# Side-chain swaps in a minibinder against a Parcubacteria Nudix protein

The target is a Nudix hydrolase domain-containing protein from the Parcubacteria group.

Target sequence: MRDKDNMGEELQKITRVGFLIYDPHEELVLIHKRDDKEGIASRGKWDYFGGDLKSVDLSDPEYALSRELYEELGISVNKDCIKILPSIDRHKNERMYYILFPKYRTPDFRLGEGSGFIWFSFDQALSLDTDTGLKEYLRKLKDIVKP

Starting binder sequence: MSLELSPEQKEFLKRRPEMLKDFLILVEAYEKLGDDLKNDPKYRPVYERLKKAAQNPENKKVLYDLMFDVFVRDEGREIVRQMEEVYLEALKEQ

Here is the predicted structure of the unmutated complex.
């Protein structure tokens, strides 16, 4: 009860959400490439989707996830398709998800050539030039969906 | 549908005029301060009350549907206008 790094630790304050989209029938994962012209440290790198919680999310990660899905991909999904993916140590303030969603239902204008959003197999995705966070999440997801 | 409040949403809001007022204040606060509103002494209490209201299962779906319609969809201003009309109606019925 008291021991206790625990007394403050229920304060796992989530400030970000992240997500991967998984098509279980084609066994593909949707990943995006940061635009070279966006001028950020991760320019030209492949990454999972996500963003910071906004005040209008009222500190609710699942609402923030729904907002990010709509803003990033133009989609809305049933709660049954939203799954928690165990977080990695260096992202303790991030709630990570994977979303079951078939490729053929994604809006074409967001997934066209040059959009920076590409479906990969796990083997293809794990070979990408990316930081270790994405690959750790991809390995966790693969273990869950292809045990 | 995104252009109009449903009859169920209107009835829900009319029965909860204090929450409706807090929501409208949150809209104003977000326009002025964005994400800083939750740290502003004037608006933090409004933010905290709405956060608590959203944790109540009776409120959760309607509040989050409205938050989505107001802050995420392009037609959010029209929904706010309708919410203001409902608020005025609720005050007149007192």
């Amino acid at each position: 009860m008291r021991d206790k790094d625990n007394m403050g630790e229920e304060l796992q304050k989530i400030t970000r959400v992240g997500f991967l989209i998984y098509d279980p029938h084609e066994e593909l994962v949707l990943i995006h490439k940061r635009d070279d012209k966006e001028g950020i440290a991760s320019r030209g790198k492949w990454d999972y989707f996500g963003g910071d919680l906004k005040s209008v999310d009222l500190s609710d990660p699942e609402y923030a996830l729904s907002r990010e899905l709509y803003e990033e991909l133009g989609i809305s999904v049933n709660k049954d398709c939203i799954k928690i993916l165990p977080s990695i140590d260096r992202h303790k303030n991030e709630r990570m998800y994977y979303i079951l969603f078939p490729k053929y239902r994604t809006p074409d204008f967001r997934l066209g050539e040059g959009s920076g959003f590409i479906w990969f197999s796990f083997d293809q995705a794990l070979s990408l030039d990316t930081d270790t966070g994405l690959k750790e999440y991809l390995r966790k997801l693969k273990d869950i969906v292809k045990p | 549908m995104s252009l109009e409040l449903s009859p169920e949403q209107k009835e829900f809001l009319k029965r909860r005029p204090e929450m409706l007022k807090d929501f409208l204040i949150l809209v104003e606060a977000y326009e002025k301060l964005g994400d800083d509103l939750k740290n502003d002494p004037k608006y933090r209490p409004v933010y905290e009350r709405l956060k608590k209201a959203a944790q109540n299962p009776e409120n959760k779906k309607v509040l989050y549907d409205l938050m989505f319609d107001v802050f995420v969809r392009d037609e959010g201003r029209e929904i706010v206008r309708q919410m203001e009309e409902v608020y005025l109606e609720a005050l007149k019925e007192q």

All structures and binding changes described here are computed predictions, not measurements.

## M67R

Once M67R is adopted, the binder is predicted to hold the target far more loosely. Binder M67, in helix 5, lies against target V56, L58 and Y63, and the arginine variant cannot be placed reliably. Burying a charge among these hydrophobic side chains may be costly, at least in the starting sequence, which remains the parent.

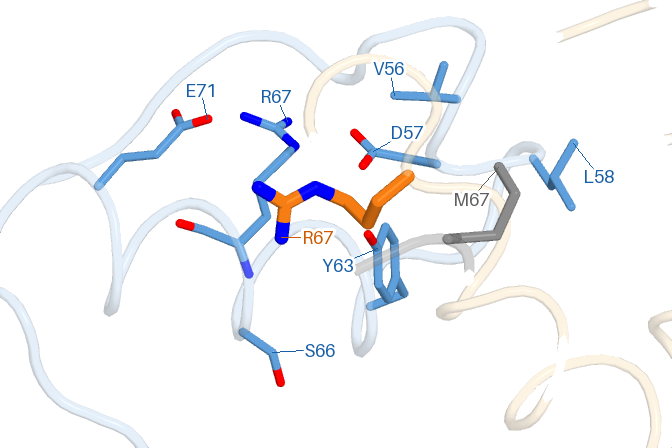
M67R overlaid on the parent's pose near target V56, L58 and Y63, with the old side chain gray, the new one orange and target residues blue. In every panel, a dashed line is a polar contact in that particular model; the text counts only contacts that most of the models share.

## D35E

Benchmarked against the parent sequence, D35E ranks lower for predicted binding. Binder D35, in helix 3, touches target K54 and S55 and hydrogen-bonds to both the backbone and side chain of S55. Glutamate keeps the charge but yields no dependable complex, suggesting that its extra methylene overshoots these partners. D35 stays.

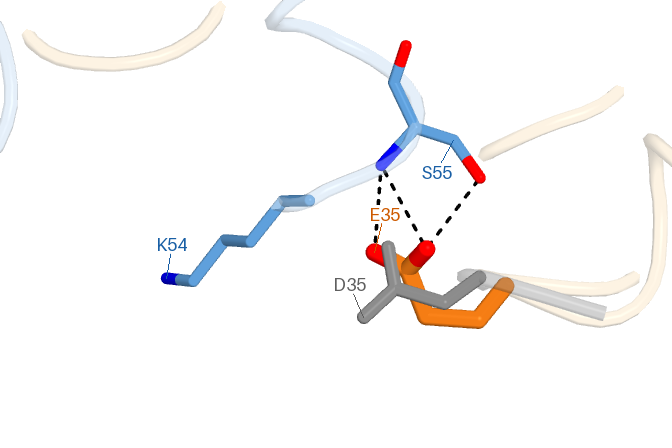
D35E beside target K54 and S55.

## Y64R

The Y64R candidate probably binds worse, according to the model. Binder Y64, in helix 5, rests against target D60 and Y63 and hydrogen-bonds to D60. Arginine could in principle pair with that aspartate, but its binding mode is uncertain. A flexible chain may substitute poorly for the ring, and the swap is dropped.

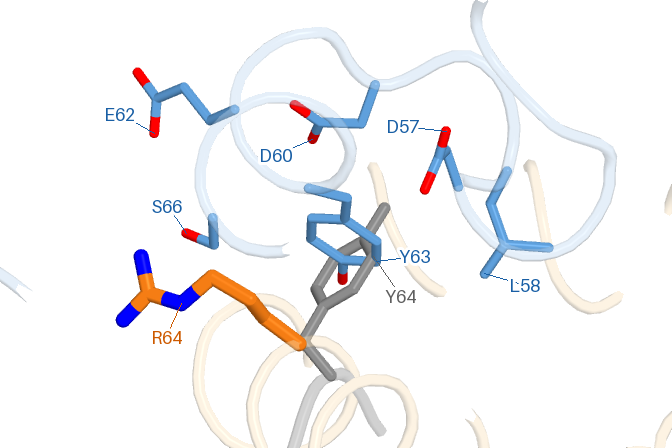
Y64R near target D60, Y63 and S66.

## K38V + M67R

The computed binding call for K38V + M67R is a large gain. Position 38, in binder helix 3, only grazes target S55 with either side chain. Binder R67 gives up methionine's contacts with target V56 and L58, but stays against Y63 and hydrogen-bonds to its backbone and to S66. Binder A54 now meets target L58 and Y63, and binder K60 forms a salt bridge with target D60, while binder Y64 leaves D60.

Because M67R alone fares badly, K38V evidently changes how the arginine is accommodated, although its marginal contact does not show how. K38V is not tested alone. The pair becomes the parent sequence.

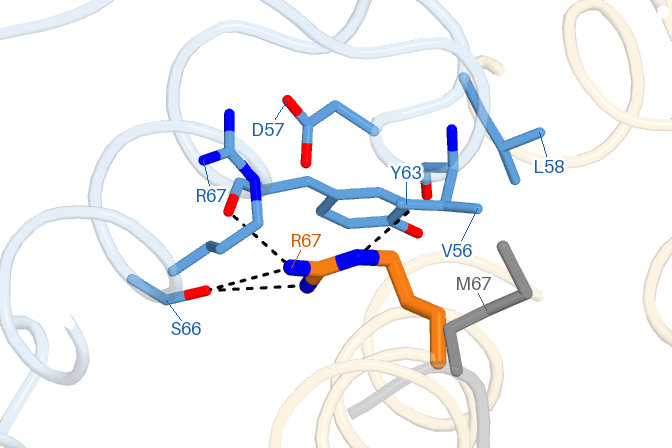
The M67R swap near target V56, L58, Y63 and S66.

## Y30R + L37F

With Y30R + L37F in place, the binder is expected to bind about as before. Binder position 30, in helix 2, still touches target V56, and position 37, in helix 3, still touches target S55. Other contacts are traded: binder R67 gains a hydrogen bond to the target D57 backbone, for example, while the binder K60 salt bridge disappears. Both positions may be tolerant, or the effects may cancel. Neither swap is kept.

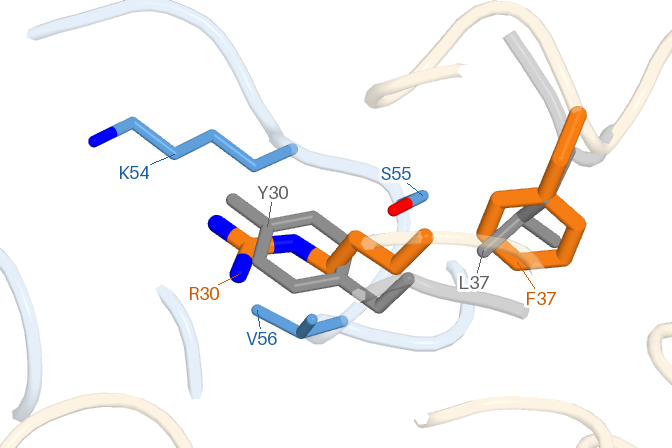
Y30R and L37F beside target K54, S55 and V56.

## Y64N + R67Q

Set against the parent sequence, Y64N + R67Q ranks far lower for predicted binding. In the parent, binder Y64 and R67 both contact target Y63 and S66 from helix 5. Substituting shorter, neutral amides removes an aromatic surface and a long hydrogen-bond donor together, and no convincing complex emerges. The loss cannot be assigned to either swap, and both are discarded.

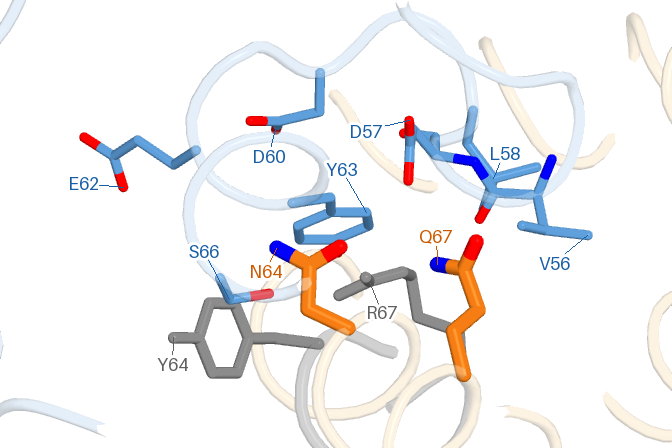
Y64N and R67Q overlaid on the parent's pose near target D60, Y63 and S66.

## Y64F

The model suggests that Y64F binds the target better. Binder F64 preserves tyrosine's contacts with target Y63 and S66, including a backbone hydrogen bond to Y63. The hydroxyl no longer bonds to target D60 in this parent, so removing it plausibly avoids the cost of stripping water from an unpaired polar group. Binder R67 also gains contact with target V56, and binder K51 replaces A54 against target L58. Y64F is carried forward.

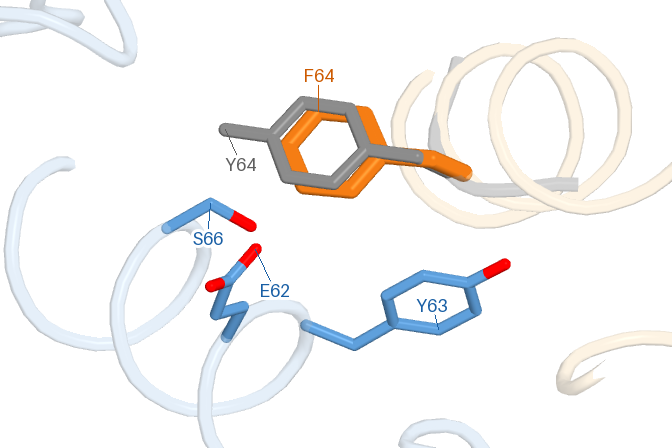
Y64F beside target E62, Y63 and S66.

## Y47E

For Y47E, the predicted binding call is a loss. Binder Y47, in helix 4, spans target S55 and L58 and hydrogen-bonds to S59, whereas glutamate only hydrogen-bonds to S55. Binder D35 loses its hold on S55 and forms a salt bridge with target K54 instead. The new carboxylate may compete with D35 while leaving L58 less well covered. Y47 is retained.

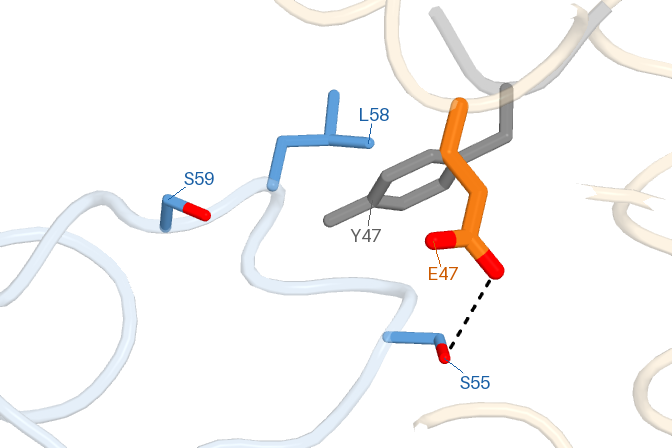
Y47E near target S55, L58 and S59.

## R77Q

Adopting R77Q gives a binder that is predicted to hold the target more tightly. Neither side chain at this position in binder helix 6 makes a lasting target contact, so the effect appears indirect. Binder R67 now hydrogen-bonds to the backbone of target V56 and D57 and lies against L58, although binder K60 loses its salt bridge. Backbone carbonyls are good partners for arginine, but the contacts do not explain how the swap causes this shift. R77Q joins the parent sequence.

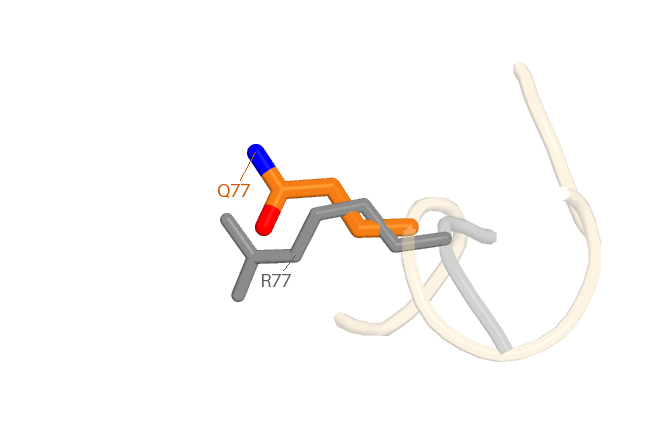
R77Q, with no target residue close enough to be drawn.

## D35Y + Y47I

Compared with the parent sequence, D35Y + Y47I ranks far lower in modelled binding. The swaps replace the binder side chains that hydrogen-bond to target S55 and S59, and the complex is left poorly defined. Tyrosine is probably too bulky to mimic D35, and isoleucine lacks the reach and hydroxyl of Y47. Their separate effects are unknown, and neither is kept.

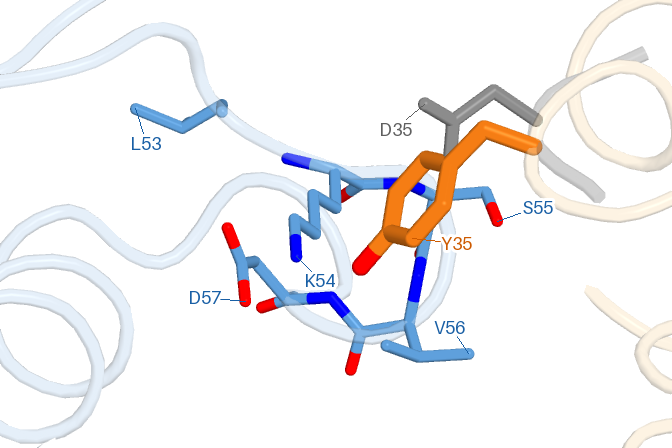
D35Y overlaid on the parent's pose near target K54, S55 and V56.

## V38Y + F64L

The V38Y + F64L candidate is expected to bind much worse. In the parent, binder V38 sits against target S55, and binder F64 against target Y63 and S66. The variant has no trustworthy placement. Crowding at 38, loss of the flat ring at 64, or both could be responsible. The parent sequence is unchanged.

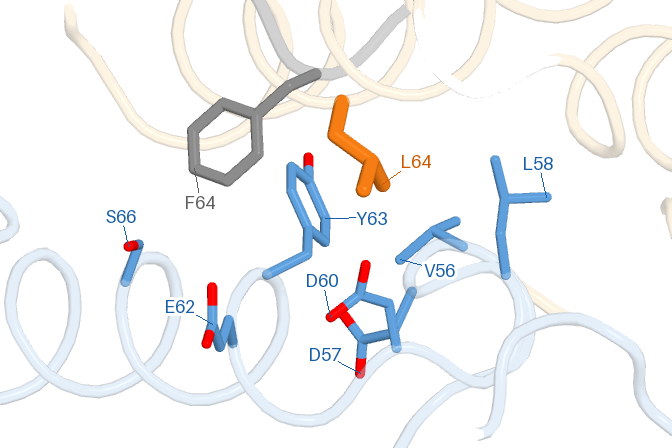
The F64L swap near target D60, Y63 and S66.

## M1I

The computed call for M1I is essentially no change in binding. Neither methionine nor isoleucine engages the target steadily from the binder's N-terminal loop, which fits a neutral result. M1 stays.

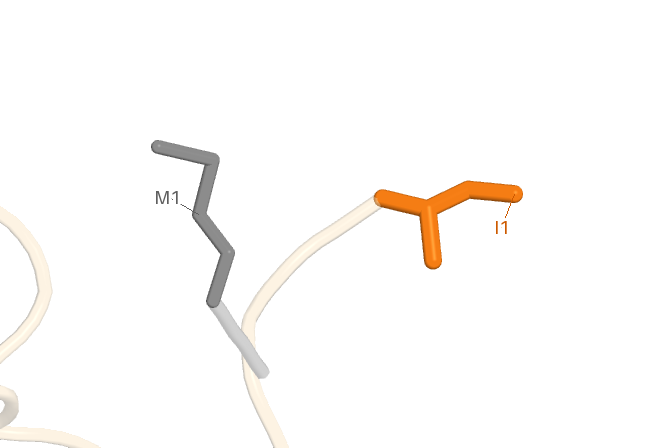
M1I, with the old binder overlaid on the new pose and no target residue close enough to be drawn.

## F68E

Once it carries F68E, the binder is predicted to bind more loosely. Binder F68, in helix 5, covers target Y63, S66, R67 and Y70. Glutamate reduces this to a hydrogen bond with S66 and forms no salt bridge with target R67. The binder's own R67 also loses its bonds to the target V56 and D57 backbone. This surface seems to reward broad nonpolar contact more than charge, and F68 is retained.

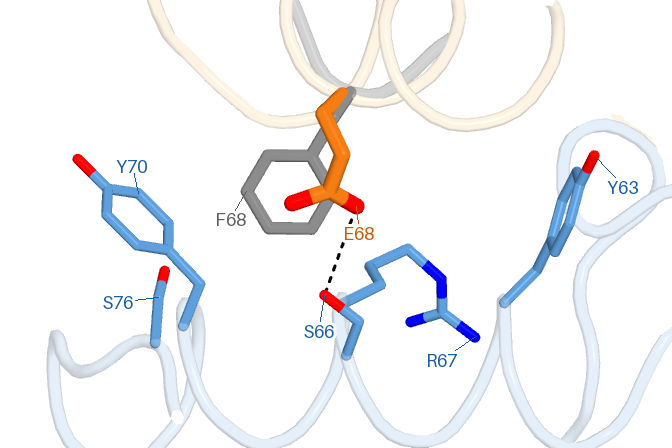
F68E near target Y63, S66, R67 and Y70.

## L37F + R67M

Benchmarked against the parent sequence, L37F + R67M ranks far lower for predicted binding. Binder L37 touches target S55, while binder R67 bonds to the target V56 and D57 backbone, which a methionine side chain cannot do. The resulting pose is unreliable. The earlier neutral candidate containing L37F makes R67M the likelier cause, though neither swap is isolated. Both are dropped.

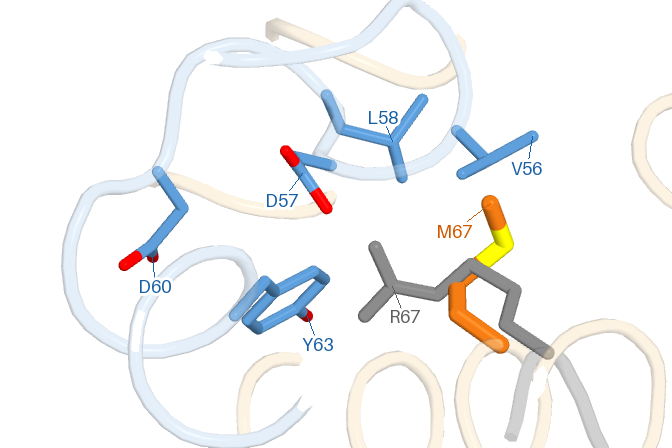
The R67M swap near target V56, D57, L58 and Y63.

## F68H

F68H probably binds the target worse, by the model's estimate. Binder H68 keeps the backbone hydrogen bond to target Y63 and still touches S66 and Y70, but loses phenylalanine's close fit against target Y63 and R67. A smaller, more polar ring apparently covers too little of the patch, consistent with the glutamate result. F68 stays.

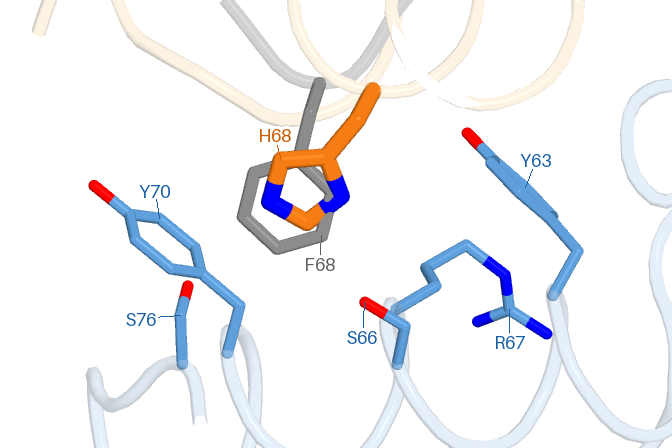
F68H near target Y63, S66, R67 and Y70.

## K51R

The predicted binding call for K51R is about even. Binder K51, in helix 4, leans on target L58, and arginine keeps that contact while also reaching S59. Both offer a long aliphatic stem with a positive tip, which may make them interchangeable here. The parent sequence keeps K51.

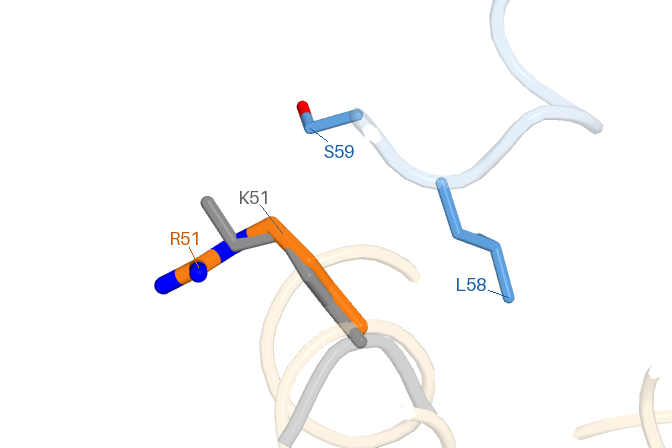
K51R beside target L58 and S59.

## F64I + R73K

With F64I + R73K adopted, the binder is expected to hold the target far more loosely. Binder I64 still touches target Y63 but loses S66. In a binder loop, R73 only brushes target Y70, and lysine makes no persistent contact. Losing the ring is the more plausible cause, since every candidate without one at 64 fares worse, but a contribution from R73K cannot be excluded. Neither swap is kept.

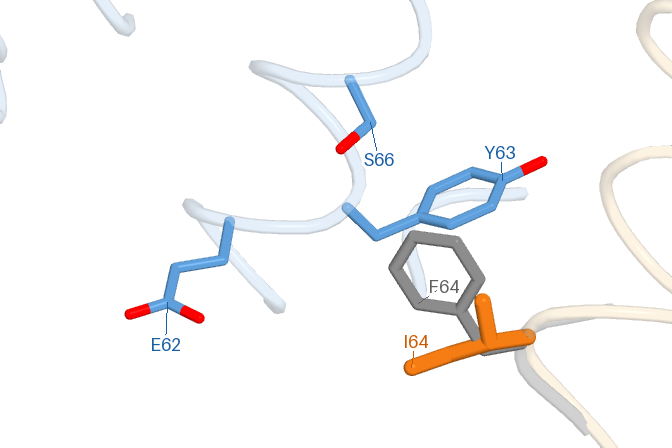
The F64I swap beside target E62, Y63 and S66.

## Final design

The best design carries K38V + Y64F + M67R + R77Q. Its predicted binding is far better than that of the starting sequence, and its interface is modelled with confidence.

Final binder sequence: MSLELSPEQKEFLKRRPEMLKDFLILVEAYEKLGDDLVNDPKYRPVYERLKKAAQNPENKKVLFDLRFDVFVRDEGQEIVRQMEEVYLEALKEQ

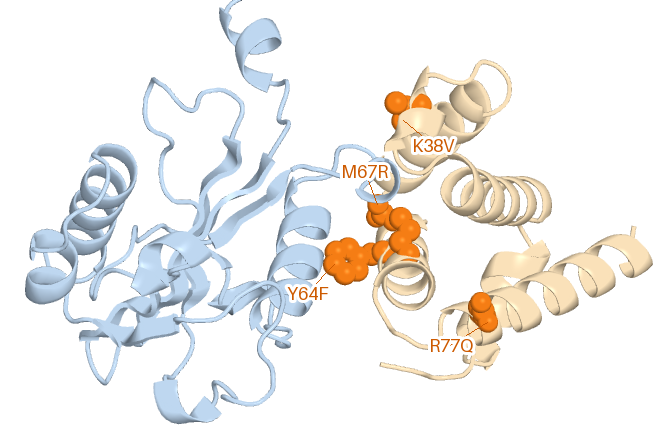
The final complex, with the target pale blue, the binder pale orange and side chains that differ from the start as orange spheres.

## What the predictions favor

Along target Y63, S66, R67 and Y70, the predictions favor nonpolar aromatic rings from binder helix 5. Phenylalanine beats tyrosine at 64, and both glutamate and histidine at 68. Binder R67 supplies hydrogen bonds to the target V56 and D57 backbone, but is favored only in designs that also carry V38. Glutamine is preferred to arginine at binder position 77, apparently indirectly.

Around target K54 to S59, the predictions favor the short carboxylate of binder D35 at S55, and the ring and hydroxyl of binder Y47 at L58 and S59. Binder L50, F71 and V72 add nonpolar contacts with target L58, V56 and Y70 respectively, although they are never varied. Binder positions 1 and 51 tolerate conservative swaps, and 30 and 37 tolerate the pair tested.

The changes to avoid in the binder are lengthening D35, replacing the rings at 47, 64 or 68, and introducing R67 while K38 remains. Candidates that remove R67 once it is established are also disfavored, though each carries a second swap.